A lysine on one of the target's β-strands is the landmark of this site: in the starting complex it meets both an aspartate and a serine from the binder. The target is a bacterial DUF3606 domain-containing protein, and the binder is a nanobody (VHH). Every structure here is generated by a model, and every binding effect is predicted from those structures rather than measured.

Target sequence: MGSETETTTKVNKYKVERVEKTEAPDGMPEGNWHRYVIGQGSSRIEGLKTGTLKAVTQHAQTVAEDLNSRAGKGNSAYAARKRK

Starting nanobody: ELQLVESGGGLVQAGGSLTVSCAASGSIFSDYSMGWSRQAPGKERELVAEISSDGSLLYADTVKGRFTISRDNAKNTLYLQMNSLKPEDTAMYYCAASKRPAYRPEGFDYWGQGTQVTVSG

Modelled complex:
Amino acid sequence: MGSETETTTKVNKYKVERVEKTEAPDGMPEGNWHRYVIGQGSSRIEGLKTGTLKAVTQHAQTVAEDLNSRAGKGNSAYAARKRK
Amino acid sequence: ELQLVESGGGLVQAGGSLTVSCAASGSIFSDYSMGWSRQAPGKERELVAEISSDGSLLYADTVKGRFTISRDNAKNTLYLQMNSLKPEDTAMYYCAASKRPAYRPEGFDYWGQGTQVTVSG
Repeated sequence: MGSETETTTKVNKYKVERVEKTEAPDGMPEGNWHRYVIGQGSSRIEGLKTGTLKAVTQHAQTVAEDLNSRAGKGNSAYAARKRK
Repeated sequence: ELQLVESGGGLVQAGGSLTVSCAASGSIFSDYSMGWSRQAPGKERELVAEISSDGSLLYADTVKGRFTISRDNAKNTLYLQMNSLKPEDTAMYYCAASKRPAYRPEGFDYWGQGTQVTVSG
């Protein structure tokens, strides 16, 4: 009997969902802009960066991995170190 | 070293707009990734938007399409233009900076004191 049937055992990780060419954002210089979307369940983060589709996709994957690493917490101690 | 002072917070009605500013001093502003984080009572601080030294942008989905981060390197000033404000946007808004892109609040090295934004329905 495989009791790994807990319907919520998968933690929603941040994943790159979309990378697409876009126009320069308001107030930014022209360039090879791409929009990327990183999702976690119902949450989304949207980034805008210049570069080739491949370079921006790799960047977005790095951001998603960074966000996933902090899902274990402890990252907030980094800036504040609290006991100060 | 780098010092950050926010301003422009206040009370605004839902659906309204507000711009908050962050004046930087003490270091070369253009070398920094800059961002806005916010913290509502009883909640953890969350990244709202970040603009890297190379101009790359990042937005939380809760503010995407409504908020615009920008910087004026000549004036050493970071801006957050907030449109279509909702009561959920009520928070203390903090300016922050780091030498590398932070992607998250704990990645920033320098922080301002915050400016309160209150959105009433």

Numbering runs sequentially along each chain, not by an antibody scheme. The lysine is target K49, which forms a salt bridge with binder D54 and a hydrogen bond with binder S56, both in CDR2. Binder L57, Y59 and framework D61 make backbone-to-backbone hydrogen bonds with target L48, E46 and R44, respectively, while framework K64 pairs with the charge of target E46. In CDR3, Y103 rests on V63 of a target helix.

All mutations are in the binder. Each candidate is built on and compared with the baseline, the best design so far.

## Candidate 1: L58→R/E106→Y

L58 in CDR2 lies against target Y36 and I45, while E106 in CDR3 has no stable partner. The pair is predicted to destabilize the complex strongly. No reliable pose emerges, so new contacts cannot be assigned. Putting a charge against an aromatic and aliphatic patch is a plausible cost, though the two mutations are not separated.

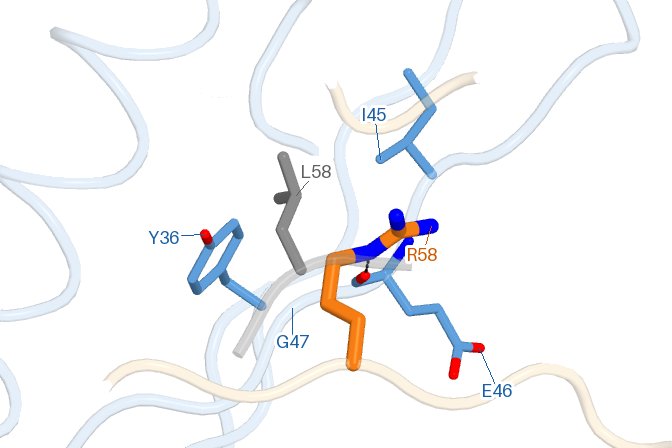
Binder L58→R near target Y36 and I45, with the old side chain in gray, the new one in orange and target residues in blue. Dashes in these pictures mark polar contacts in a single prediction; the text counts only contacts that most of the models share.

## Candidate 2: S56→T/L58→N/R104→P

S56 hydrogen-bonds to target K49, L58 covers target Y36 and I45, and R104 in CDR3 just grazes target R70. This candidate ranks far worse, and its placement is uncertain. Asparagine, like arginine, is a polar replacement for leucine, which suggests the patch prefers a hydrophobic partner. The threonine and proline could also contribute.

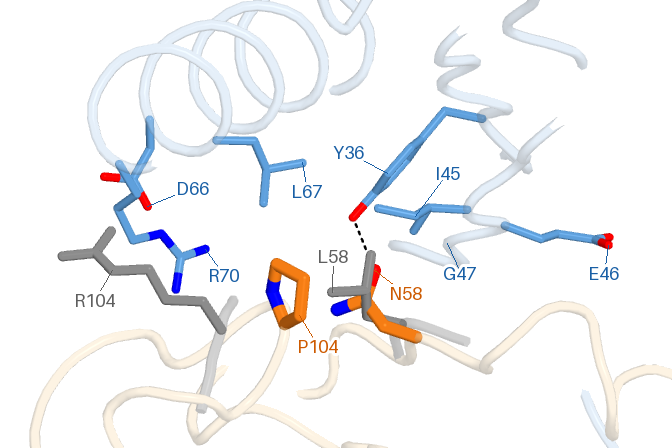
Binder L58→N and R104→P, with target Y36, I45, L67 and R70.

## Candidate 3: S56→K/A102→H/P105→F

Of these residues, only S56 has a regular partner, target K49; A102 and P105 sit in CDR3 without one. The predicted effect is strongly negative, with no dependable binding geometry. A lysine beside target K49 may be repelled, and the bulkier CDR3 residues may be hard to accommodate.

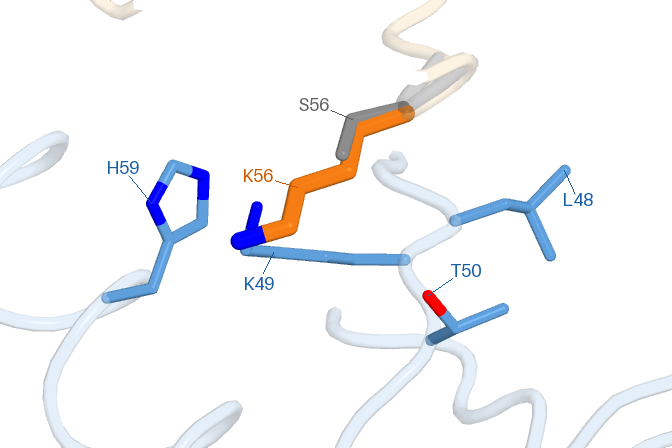
Binder S56→K, overlaid on the baseline pose, near target L48, K49 and T50.

## Candidate 4: S52→T/P105→G/E106→A

Neither S52 in CDR2 nor P105 and E106 in CDR3 touch the target consistently. The candidate is predicted to bind far worse and cannot be placed with confidence. Lost contacts do not explain this. Exchanging proline for glycine might loosen the loop, or the branched threonine might disturb CDR2.

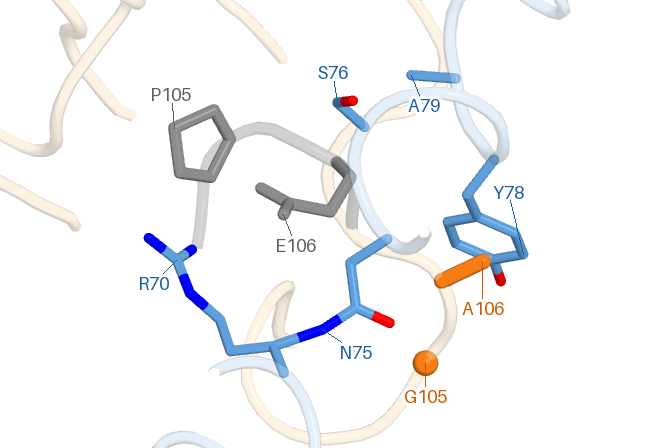
Binder E106→A and P105→G, overlaid on the baseline pose, with target R70, N75 and Y78.

## Candidate 5: D54→G/A102→V/R104→Y

D54 supplies the salt bridge to target K49, A102 has no lasting contact, and R104 brushes target R70. The combination is computed to be highly unfavorable, leaving the pose unresolved. Glycine cannot replace the carboxylate, so losing the charge pair is a reasonable suspect, alongside the changes in CDR3.

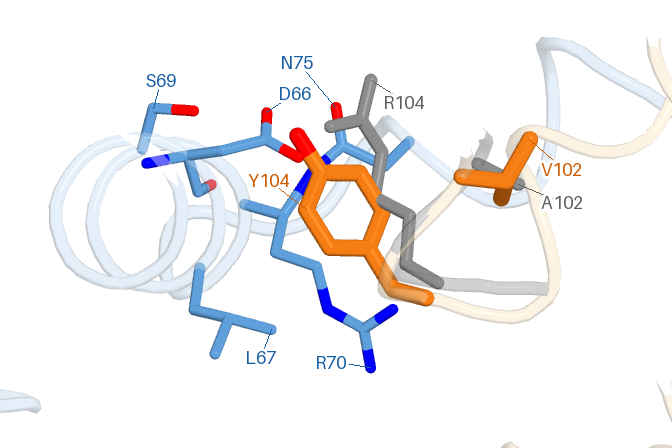
Binder R104→Y and A102→V, superposed on the baseline pose, with target D66, L67 and R70.

## Candidate 6: D54→E/R104→Y/E106→L

Here the acid facing target K49 grows by a methylene, while R104, at the edge of target R70, and the unpartnered E106 become more hydrophobic. The result ranks far worse than the baseline and gives no trustworthy interface. Keeping the negative charge at binder position 54 is not enough in this combination. Its reach may matter, or the cost may lie in CDR3, since R104→Y also appears in candidate 5.

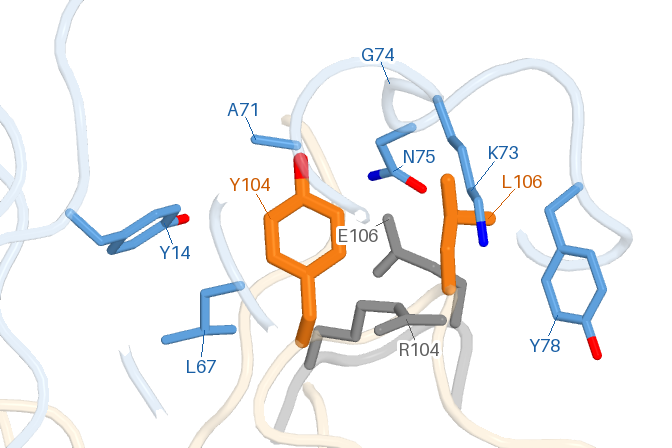
Binder R104→Y and E106→L, with target Y14, L67, N75 and Y78.

## Candidate 7: D54→Y/P105→T/E106→K

D54 pairs with target K49, whereas P105 and E106 make no persistent contact. These mutations are predicted to destabilize the complex greatly, and the new contacts are uncertain. Tyrosine removes the charge that complements the lysine. Losing a proline and reversing a charge in CDR3 may add to the cost.

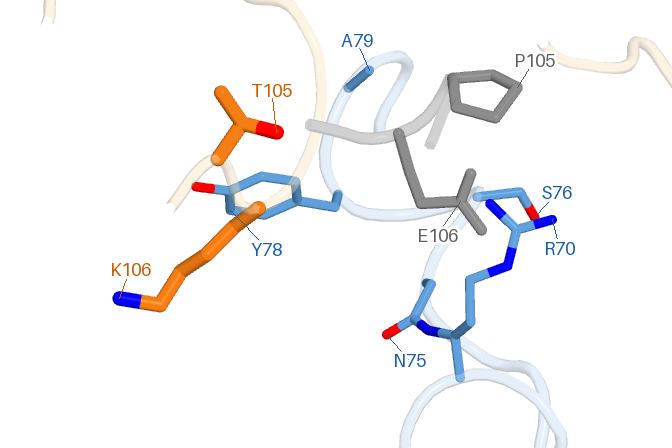
Binder E106→K and P105→T, superposed on the baseline pose, with target R70, N75 and Y78.

## Candidate 8: L57→V/Y103→V

L57 nestles against target P25 and L48 and bonds to the latter's backbone, while Y103 leans on target V63. The predicted effect is large and negative, with no convincing pose. Valine is still hydrophobic, but it is shorter than either original residue and may not reach these surfaces.

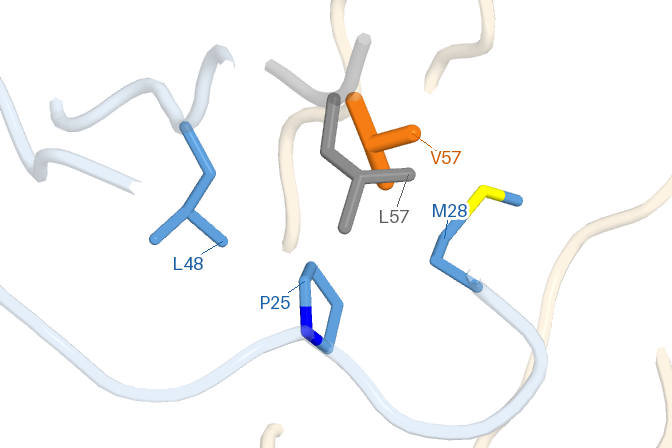
Binder L57→V beside target P25, M28 and L48.

## Candidate 9: L57→M/R104→K/E106→Q

L57 sits on target P25 and L48, R104 skims target R70, and E106 has no fixed partner. This variant is predicted to bind much worse, and its orientation is unreliable. All three swaps are conservative, so the cause is unclear. One possibility is that the target patch suits leucine's shape better than that of flexible methionine or short valine.

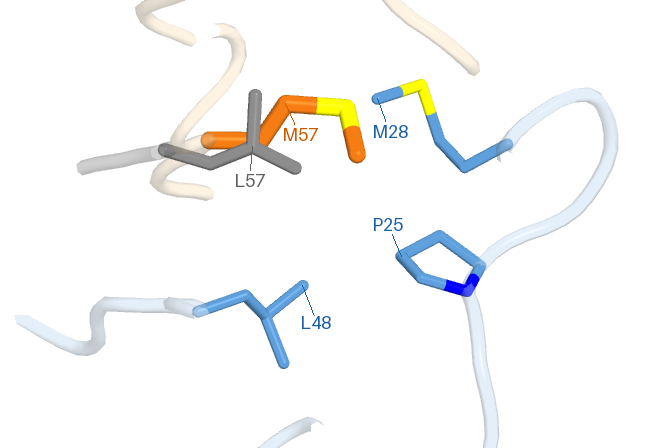
Binder L57→M beside target P25, M28 and L48.

## Candidate 10: R104→S/G107→D

Both positions are in CDR3, where R104 has only marginal contact with target R70 and G107 has none that persists. The pair is computed to be very unfavorable and yields no credible pose. The original contacts offer little explanation. Glycine may permit a backbone turn that aspartate resists, or the shift toward negative charge may matter.

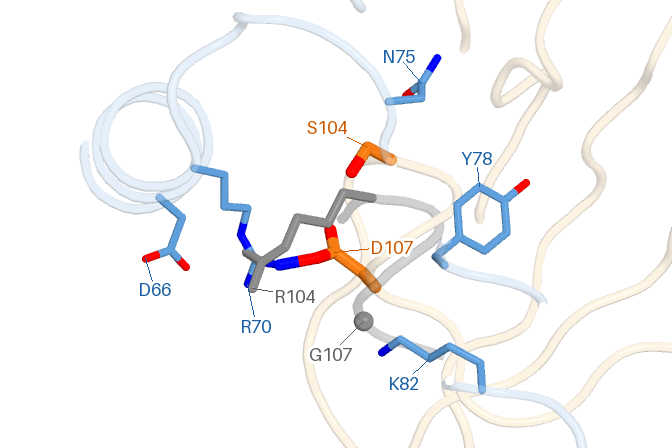
Binder R104→S and G107→D, with target D66, R70, Y78 and K82.

## Candidate 11: Y103→F/E106→A/G107→D

Y103 contacts target V63, while E106 and G107 do not steadily engage the target. The candidate ranks much worse, with too uncertain a structure to read contacts from. Phenylalanine keeps the ring, but the missing hydroxyl cannot be singled out, because E106→A and G107→D each occur in an earlier unfavorable combination.

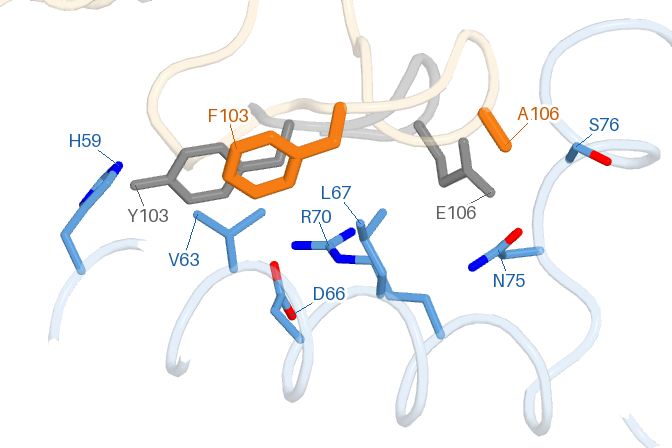
Binder Y103→F and E106→A, with target V63, D66, L67 and R70.

## Candidate 12: I51→E/Y103→A/E106→D

Y103 lies on target V63; I51 in CDR2 and E106 lack regular target partners. The set is predicted to destabilize the complex severely, and no clear pose results. Alanine removes the ring that meets the helix, and a charge in place of I51 could upset the nanobody's own packing. The starting design is still the baseline.

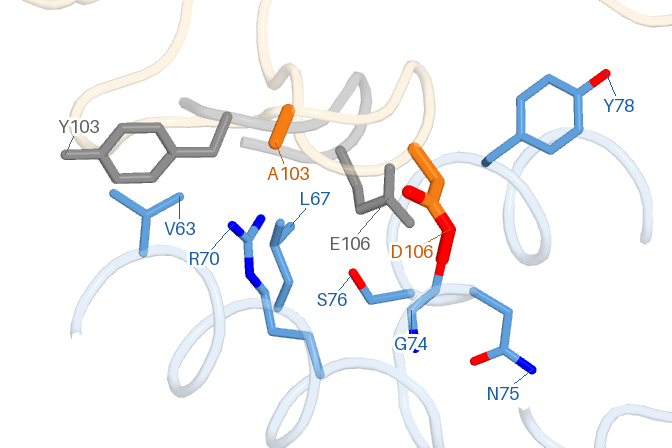
Binder Y103→A and E106→D, with target V63, L67, R70 and N75.

## Candidate 13: R104→Q/E106→P/F108→Y

R104 touches target R70 only lightly, and its CDR3 neighbors E106 and F108 have no sustained contact. This candidate is predicted to bind better, and all three mutations enter the baseline.

Q104 now rests against target L67, while P106 and Y108 remain without steady partners. A neutral side chain may sit more comfortably than arginine near target L67 and the positive R70, and proline may help shape the loop. Charge removal cannot be the whole story, since proline, tyrosine and serine at binder position 104 all appear in unfavorable candidates. The gain belongs to the three mutations together.

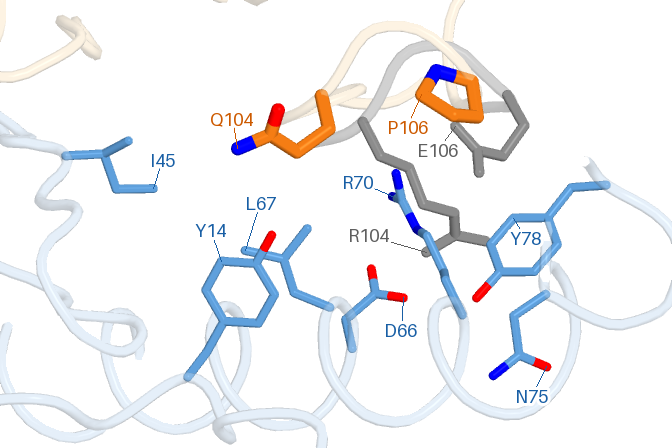
Binder R104→Q and E106→P, with target Y14, D66, L67 and R70.

## Candidate 14: D31→N/S98→A

D31 in CDR1 and S98 at the base of CDR3 both lack consistent target contacts. The predicted effect is positive, so the pair is carried forward. Neither new residue gains a partner, and the contacts leave the improvement unexplained. Removing a charge and a hydroxyl could act indirectly on loop conformation.

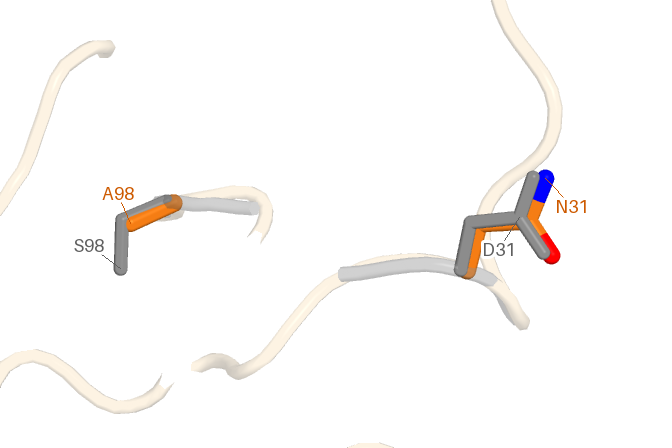
Binder D31→N and S98→A, with no target residue near enough to show.

## Candidate 15: S33→N/S53→R/R100→K

These residues lie in CDR1, CDR2 and CDR3, respectively, and none holds a contact with the target. Together the mutations are predicted to stabilize the complex, and they join the baseline.

The new residues also lack stable partners, but the backbone of binder P101 gains a hydrogen bond to target R70. Arginine is a good donor to backbone carbonyls, and the mutations may shift CDR3 into a position to accept that bond. R100→K is adjacent to P101, although nothing isolates its contribution.

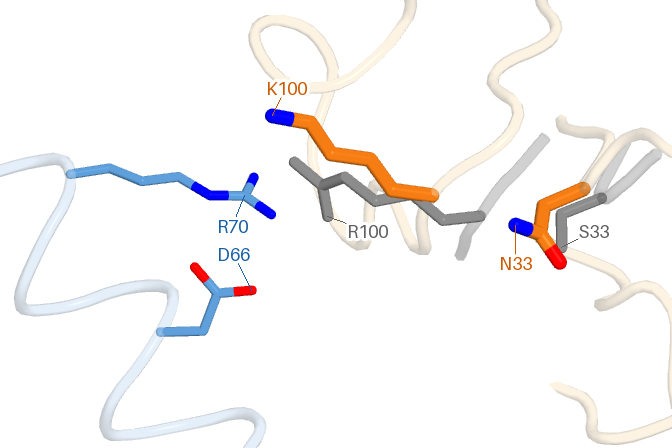
Binder R100→K and S33→N, with target D66 and R70.

## Candidate 16: S52→T/K99→T/Q104→M

Q104 lies against target L67, while S52 in CDR2 and K99 in CDR3 have no regular contact. The candidate ranks worse, so the baseline stays unchanged.

M104 still meets target L67, neither threonine finds a partner, and binder Y103 gains contact with target D66. These contacts do not account for the decline. Glutamine's polar tip may suit this partly charged helix better than methionine, or the threonines may alter the loops; S52→T is also present in the unfavorable candidate 4.

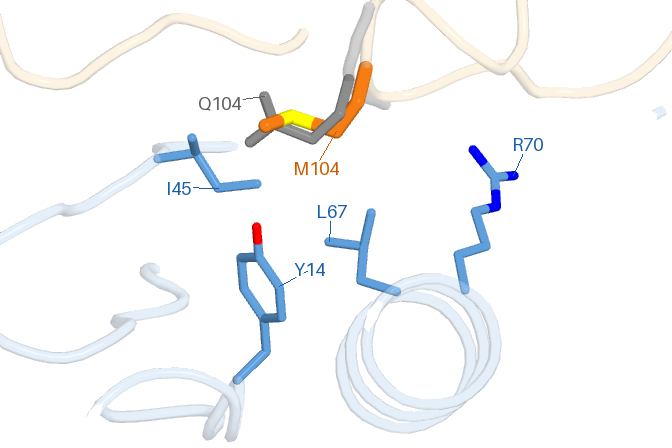
Binder Q104→M among target Y14, I45, L67 and R70.

## What the predictions favor

The best design is candidate 15, which ranks far better than the start and carries D31→N/S33→N/S53→R/S98→A/R100→K/R104→Q/E106→P/F108→Y. Its interface is modelled with confidence.

Final nanobody: ELQLVESGGGLVQAGGSLTVSCAASGSIFSNYNMGWSRQAPGKERELVAEISRDGSLLYADTVKGRFTISRDNAKNTLYLQMNSLKPEDTAMYYCAAAKKPAYQPPGYDYWGQGTQVTVSG

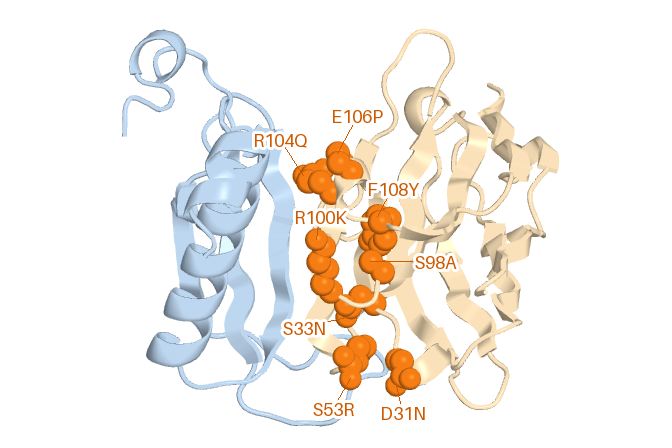
The whole final complex, with the target in pale blue, the binder in pale orange and side chains that differ from the start as orange spheres.

Along the target strand, the predictions favor keeping the original contact residues. Binder D54 and S56 offer a short acid and a small hydroxyl to target K49. Binder L57 covers target P25 and L48, and binder L58 covers target Y36 and I45, with leucine retained at both. The backbones of binder L57, Y59 and D61 pair with the strand. Binder K64 supplies a positive partner for target E46, although it also lies near the like charge of target R18.

Along the target helix, they favor an aromatic binder Y103 against target V63 and L67, and a neutral, polar Q104 against target L67. The backbone of binder P101 and A102 should be positioned to hydrogen-bond with target R70.

They argue against polar replacements for binder L58, a positive charge facing target K49, changes to binder D54 or L57, a small residue in place of binder Y103, and G107→D. Each warning is provisional because the mutations come in groups. The predicted gains come from combinations that leave the strand contacts intact and change the surrounding loops, but a residue with no target contact is not automatically safe to mutate.